Side-chain replacements in a minibinder against a pyridoxamine 5'-phosphate oxidase family protein

The target is a pyridoxamine 5'-phosphate oxidase family protein from Propionibacteriaceae.

Target sequence: MASVSPGREGTDAPQTSDTGSYTVLDEDECRALLHDGVIGRVAFTVPELTIHPVNYSWVDGLVVFRTGPTTALAGLTGQRVAFEVDDIDIETGVAWSVLVRGLVEEGTMAAAEKITPWASGTRPHVMVIRPTSLTGRTVSRPEENR

Starting binder sequence: MSRKKLLKFLLMGKVIAGQQYEKGILTEEEAKELYKVFKEMIEKGVFKNYTPKQAYDAMYKLANDPDFIEKVRKLAQ

Structure prediction before any mutation:
């Protein structure tokens, strides 16, 4: 009975209308936590399952990051990926995680490519993930202090 | 209280209320009521000068205080 949705089966992610588990984050909570995050992980399969850390920002409902010139991330345009951010407050042991599933697109700087032939081929690529879902949880460390 | 601190304290309240449900101390409706009380206290600034640890410990103590919990149970009825 440790699940956040007791007595429910058949889905991996808790629904916003679940049994009222207090470890499940709603979408607004997920968005607030994404706003404050700094580093996340993009998960994808090209050709093998890969997790790649990125420094990101949450801008206008999108995960935005820059890619290095040699990363596999630059080739992900049009692909579905997962993106995860988490943190823990060491003093309280309270942690949270947010999982974004979404599609990779060229970033807003792709529209600026019209002026980029003037600029330089060394400019970092901007990539975005457009979310199709947000799920999240908050938990505390085990009660070792019983 | 900053927005980051407010969010952090709300997560603390949510986790603590959820623990009381998972331990079987509170029903689901009672745990919802406990979180609602914590949320109101946080939003009214009861903990604005607390560190995260102080706020966590205070809410944890309240969640395990029999007199406080009985009041929460009556509110959930």
């Amino acid at each position: 009975m440790a699940s956040v949705s007791p007595g429910r089966e058949g889905t991996d992610a808790p629904q916003t209308s679940d049994t009222g588990s207090y470890t499940v984050l709603d979408e607004d909570e997920c968005r607030a936590l994404l706003h404050d995050g700094v580093i996340g992980r993009v998960a994808f399969t090209v050709p093998e399952l890969t997790i790649h850390p990125v420094n990101y920002s949450w801008v206008d409902g999108l995960v935005v990051f820059r890619t290095g010139p040699t990363t596999a991330l630059a080739g992900l345009t049009g692909q579905r990926v997962a993106f995860e951010v988490d943190d823990i407050d060491i003093e309280t042991g309270v942690a949270w995680s947010v999982l974004v599933r979404g599609l990779v697109e060229e970033g807003t700087m792709a529209a600026a490519e019209k002026i980029t032939p003037w600029a330089s081929g060394t400019r970092p690529h901007v990539m975005v993930i457009r979310p199709t879902s947000l799920t999240g949880r908050t938990v505390s460390r085990p009660e070792e202090n019983r | 209280m900053s927005r980051k601190k407010l969010l952090k304290f709300l997560l603390m309240g949510k986790v603590i209320a959820g623990q009381q449900y998972e331990k079987g101390i509170l029903t689901e409706e009672e745990a919802k009521e406990l979180y609602k009380v914590f949320k109101e206290m946080i939003e009214k600034g009861v903990f604005k000068n607390y560190t995260p640890k102080q706020a966590y410990d205070a809410m944890y103590k309240l969640a395990n205080d029999p007199d406080f919990i009985e009041k929460v149970r009556k509110l959930a009825q």

All structures and binding effects here are computational predictions, not experimental measurements.

1. The replacement Q19M is computed to be neutral. Gln19, in the binder's first helix, hydrogen bonds to target Ser140, whereas methionine lacks the polar amide and only grazes that residue. The bond therefore seems dispensable here. The starting design remains the incumbent, the best design so far, on which each variant is built and against which it is judged.

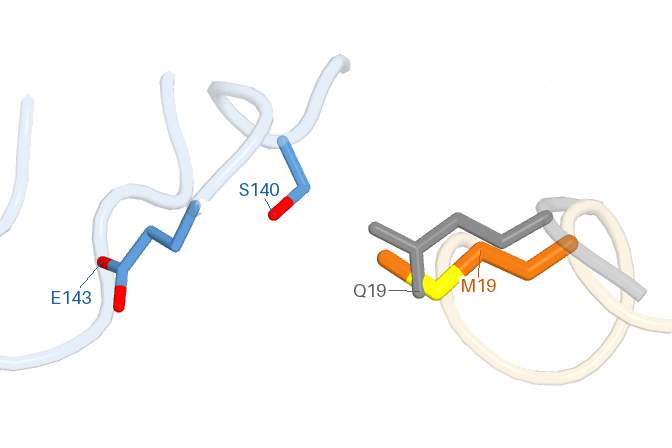
Q19M near target Ser140 and Glu143, with the old side chain in gray, the new one in orange and target residues in blue. These views use one predicted model apiece and draw its polar contacts as dashes; the discussion ignores those that don't recur across predictions.

2. R3H also makes little computed difference. Near the start of the first helix, binder Arg3 packs against and hydrogen bonds to target His35 and forms a salt bridge with Asp36. The shorter histidine only brushes target Ala32 and Asp36, suggesting that the salt bridge is not essential. The incumbent stands.

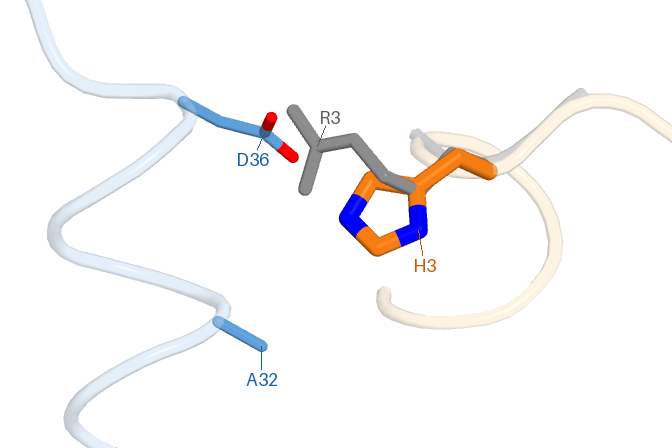
R3H near target Ala32 and Asp36, with the old binder laid onto the new pose.

3. Combining R3H with V15L is computed to be unfavorable. Binder Val15, in the first helix, rests on the target strand comprising Thr138, Val139 and Ser140, but the variant cannot be placed reliably. Since R3H alone is neutral, suspicion falls on leucine, which may be too long for this site. Neither replacement is kept.

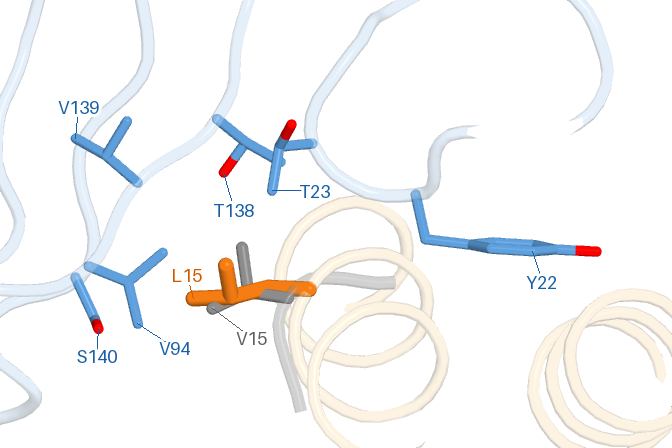
V15L beside target Val94, Thr138, Val139 and Ser140.

4. K14A with A17I, both in the first helix, is computed to be strongly unfavorable. Binder Lys14 packs on target Tyr22, hydrogen bonds to the Val24 backbone and pairs with Glu29, while binder Ala17 only skims Tyr22. The rejected variant has no dependable pose. Alanine cannot supply the lysine's polar bonds, although the bulkier isoleucine may share the blame.

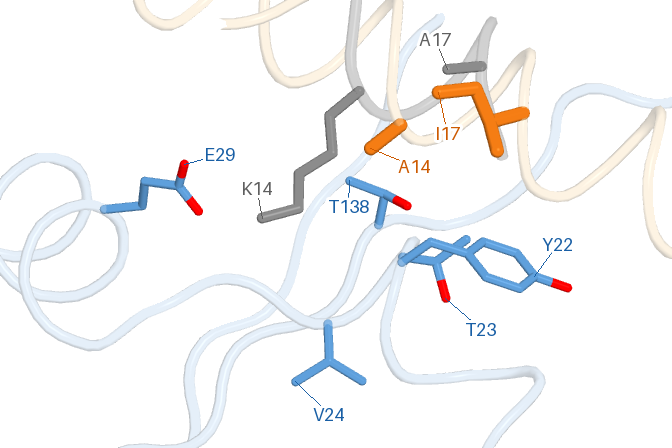
K14A and A17I near target Tyr22, Val24 and Glu29.

5. For L7E, L11Q and K23F together, the computed effect is strongly unfavorable. Along the binder's first helix, Leu7 lies on target Ala32, Leu11 on Leu33, Trp96 and Thr138, and Lys23 forms a salt bridge with Glu143. No convincing binding arrangement emerges for the variant. Polar groups probably suit that largely hydrophobic patch poorly, but the salt bridge is removed too, so the causes cannot be separated. All three are discarded.

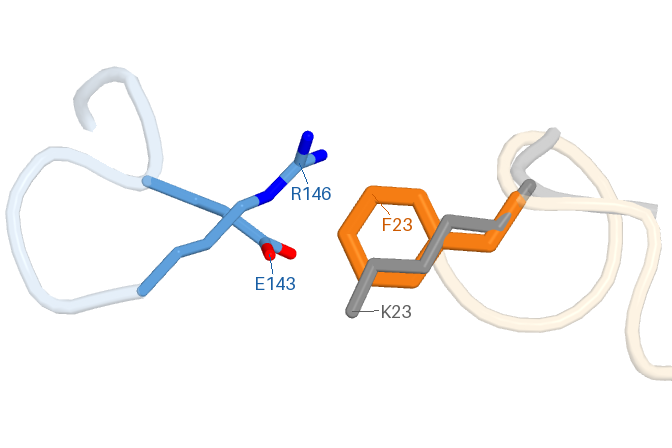
K23F near target Glu143 and Arg146, with the variant laid onto the earlier design's pose.

6. On its own, K14L is computed to be strongly unfavorable. The variant's position on the target is uncertain. Leucine offers hydrocarbon for packing on target Tyr22, but no amino group for Glu29 or the Val24 backbone, so the charged tip of binder Lys14 appears important. The lysine stays.

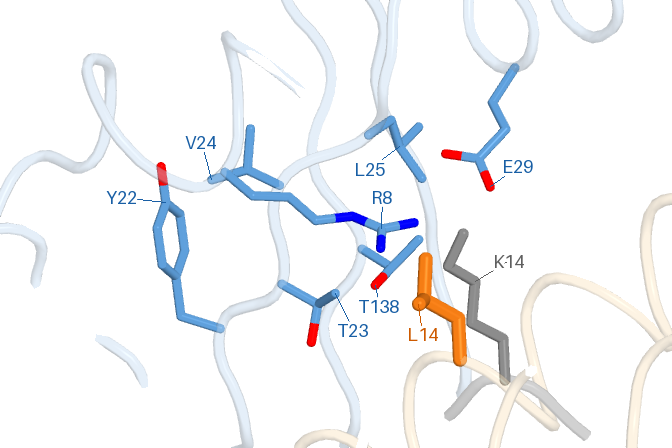
K14L among target Tyr22, Val24, Leu25 and Glu29.

7. R3H, L7V and K53L are jointly computed to be favorable. Binder His3 now packs on target Ala32 and His35 and hydrogen bonds to Asp36, in place of arginine's salt bridge. Binder Val7 reaches both Ala32 and Leu33, where leucine packed only on Ala32. In the third helix, Leu53 grazes target Glu91 and Thr92 as lysine did, while binder Val15 loses contact with Val139. Shorter side chains may seat the first helix better, but no single replacement can be credited. This variant becomes the incumbent.

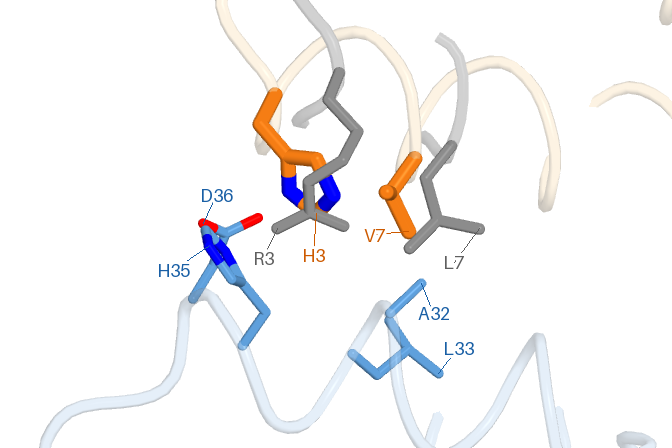
R3H and L7V beside target Ala32, Leu33, His35 and Asp36.

8. The pair E22K and Y35H is computed to be favorable. At the end of the binder's first helix, Glu22 has no stable partner, whereas Lys22 packs on target Thr19. In the second helix, His35 is as marginal a neighbor of target Glu29 as tyrosine was. Binder Lys14 gains packing on Thr138, and binder Tyr21 on Asp18 and Thr19. The charge reversal may suit this acidic target, although it is not tested alone. Both replacements carry forward.

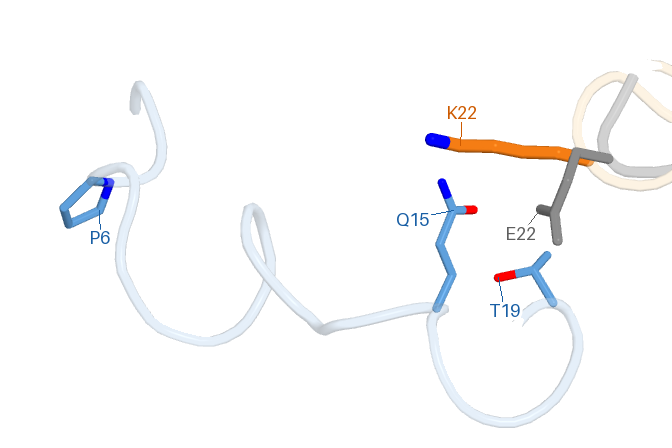
E22K near target Pro6, Gln15 and Thr19.

9. H3R with Y21K is computed to be unfavorable. Binder Arg3 recovers its salt bridge with target Asp36 but gives up histidine's packing on Ala32. Further along the first helix, Lys21 pairs with target Asp18 and keeps tyrosine's contact with Tyr22, but loses Thr19. Binder Leu11 also leaves Thr138. The added salt bridges, with small gains elsewhere, apparently fail to offset the lost packing, and the incumbent is retained.

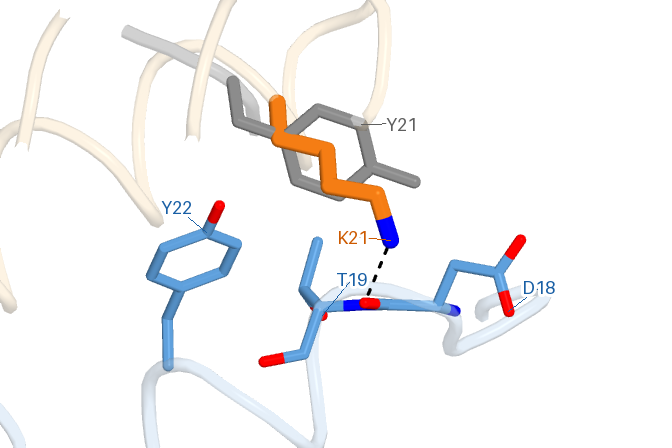
Y21K beside target Asp18, Thr19 and Tyr22.

10. The computed effect of K14R is unfavorable. Arginine preserves the bonds to target Glu29 and the Val24 backbone and adds one to the Ser21 backbone, yet loses lysine's packing on Leu25 and Glu29. Positive charge alone thus seems insufficient, and the slimmer lysine may fit better than a broad guanidinium group. Binder Lys14 is kept.

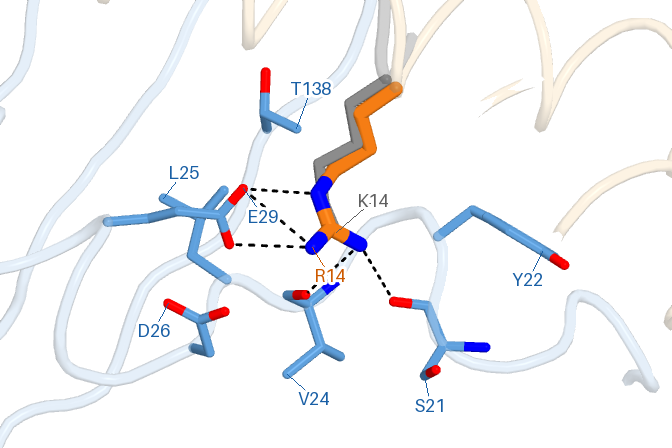
K14R among target Ser21, Tyr22, Val24, Leu25 and Glu29.

11. Y60W, in the binder's third helix, is computed to be favorable. Tyrosine packs on and hydrogen bonds to target Glu143. Tryptophan forgoes that bond but spans both Glu143 and Arg146, and its larger ring plausibly covers this loop better. Binder Leu53 also settles against target Glu91, while the backbone of binder Glu28 loses a hydrogen bond to Tyr22. The variant takes over as incumbent.

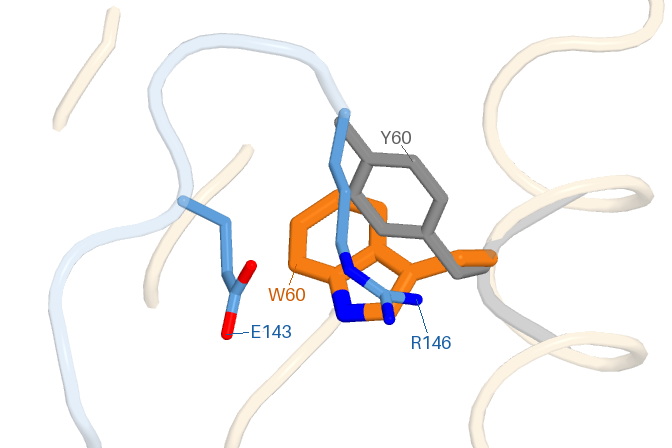
Y60W beside target Glu143 and Arg146, with the old binder laid onto the new pose.

12. W60F is computed to be unfavorable. Phenylalanine retains packing on target Glu143 but not Arg146, and binder Leu53 loses Glu91. New hydrogen bonds from the binder backbone to target Tyr22 evidently do not compensate. With tyrosine and phenylalanine both trailing tryptophan, ring size appears to matter, and Trp60 stays.

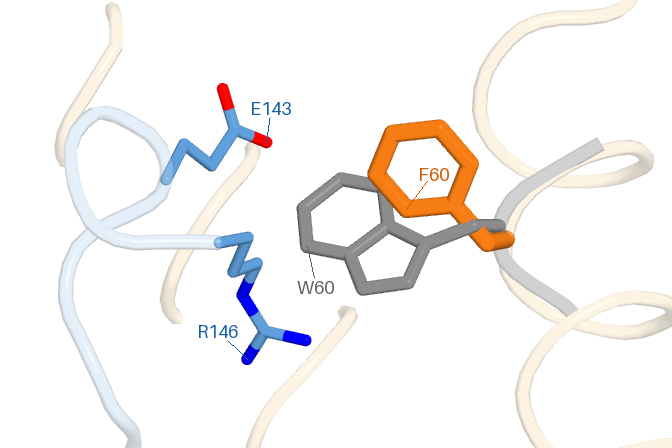
W60F beside target Glu143 and Arg146.

13. With L11W, the computed change is strongly unfavorable. Tryptophan keeps leucine's contacts with target Leu33 and Trp96 but loses Thr138. Its neighbors suffer too: binder His3 parts from Ala32, Val7 from Leu33 and Lys14 from Thr138, although Met12 gains Thr92. The large ring probably props the first helix away from the surface. The incumbent keeps Leu11.

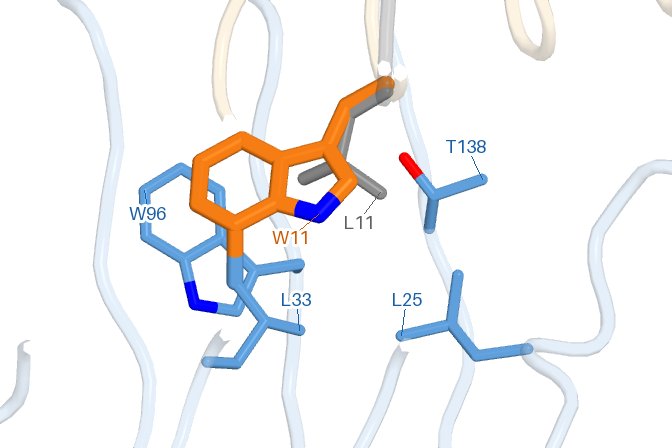
L11W among target Leu25, Leu33, Trp96 and Thr138.

14. A17T is computed to be favorable. In the incumbent, binder Ala17 packs on target Tyr22, and threonine does the same. The new packing lies elsewhere, between binder Gln19 and target Pro142 and between binder His35 and Tyr22. A slightly larger side chain may adjust the local fit, but its own contact does not explain the gain. Thr17 joins the incumbent.

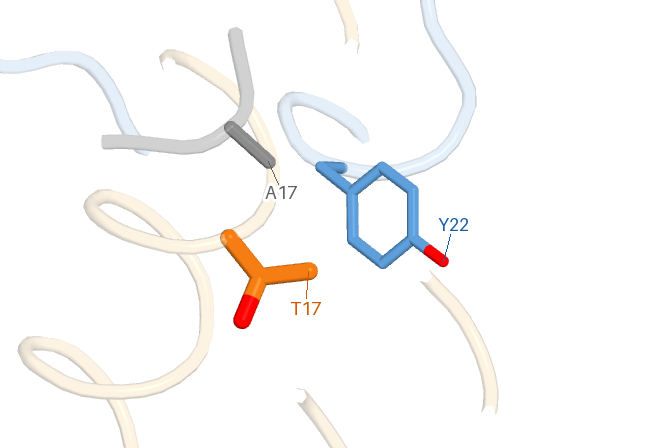
A17T beside target Tyr22.

15. K23H is computed to be about neutral. Binder Lys23 by now hydrogen bonds to the backbone of target Glu143, whereas histidine finds no lasting partner. Binder Gln19 also loses its packing on Pro142 and its bonds to the Arg141 and Glu143 backbone. These loop contacts seem to contribute little, and the incumbent is unchanged.

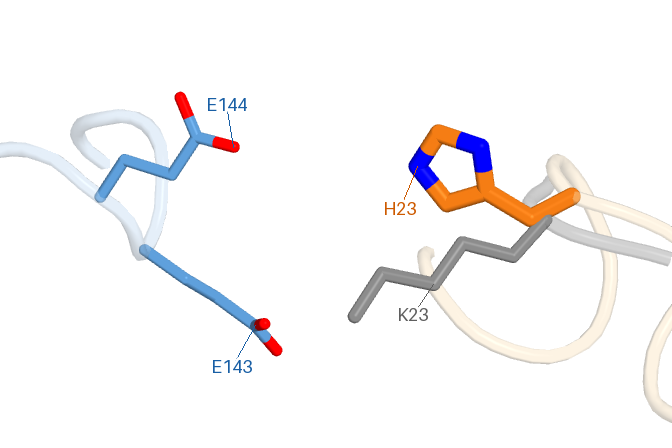
K23H near target Glu143 and Glu144.

16. Together, Y21H and I25V bring no appreciable computed change. Binder Tyr21 packs on target Tyr22, which the smaller histidine only brushes, and binder Gln19 loses Pro142. Position 25, in a binder loop, makes no persistent target contact with either side chain. Both sites appear to tolerate modest trimming, but neither replacement is adopted.

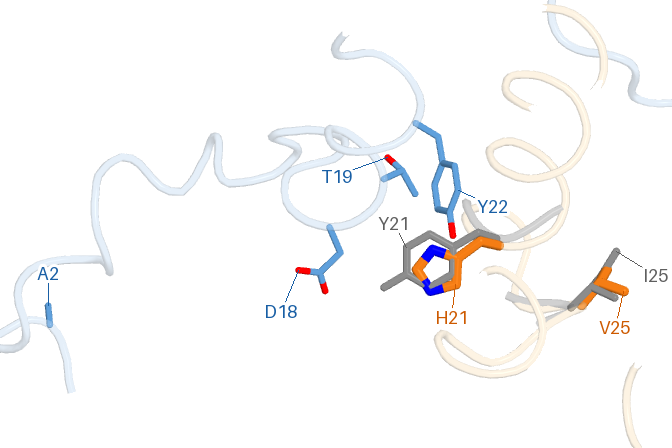
Y21H and I25V, shown with target Asp18, Thr19 and Tyr22.

17. The combination of K23F, A31F and N64L is computed to be strongly unfavorable. Binder Phe23 and Leu64, the latter in the third helix, lose the hydrogen bonds that lysine and asparagine make to the backbone of target Glu143 and Arg146, respectively. In the second helix, Phe31 packs on target Tyr22 as alanine does. Distant contacts from binder His3 and Lys4 to Asp36 are lost as well. Phe31 may crowd the interface, or the lost bonds may matter collectively, but the causes are not isolated. The incumbent stands.

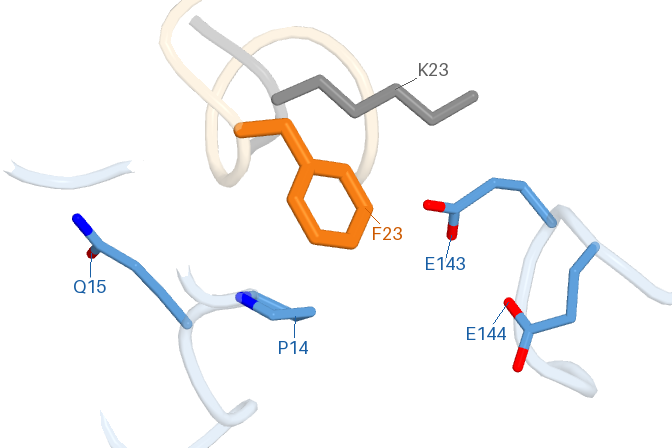
K23F near target Glu143 and Glu144.

The best design overall is variant 14, which carries R3H, L7V, A17T, E22K, Y35H, K53L and Y60W. It is computed to be far more favorable than the starting design, and its interface is predicted with confidence.

Final binder sequence: MSHKKLVKFLLMGKVITGQQYKKGILTEEEAKELHKVFKEMIEKGVFKNYTPLQAYDAMWKLANDPDFIEKVRKLAQ

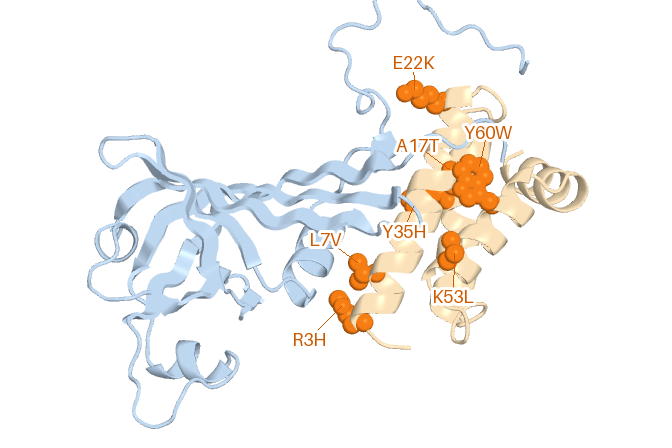
The whole final complex, with the target in pale blue, the binder in pale orange and side chains that differ from the start as orange spheres.

Against this target, the predictions favor a closely seated first helix. Binder position 14 calls for lysine, which combines packing with bonds to target Glu29 and the Val24 backbone. Position 11 suits leucine against target Leu33, Trp96 and Thr138, and position 15 appears to suit a compact valine near Thr138 and Ser140. Threonine is preferred to alanine at position 17, beside target Tyr22. In the third helix, position 60 favors tryptophan, broad enough to cover target Glu143 and Arg146. Binder His3, Val7 and Leu53 are supported only as a group, as are Lys22 and His35, while positions 19, 21, 23 and 25 tolerate some change.

The predictions argue against replacing Lys14, even with arginine, putting a bulky ring at position 11 or shrinking the ring at position 60. Less certainly, they disfavor polar side chains at positions 7 and 11, leucine at 15, and the combination of large hydrophobic residues at 23, 31 and 64. Extra salt bridges or hydrogen bonds are not predicted to help here when they come at the cost of close packing.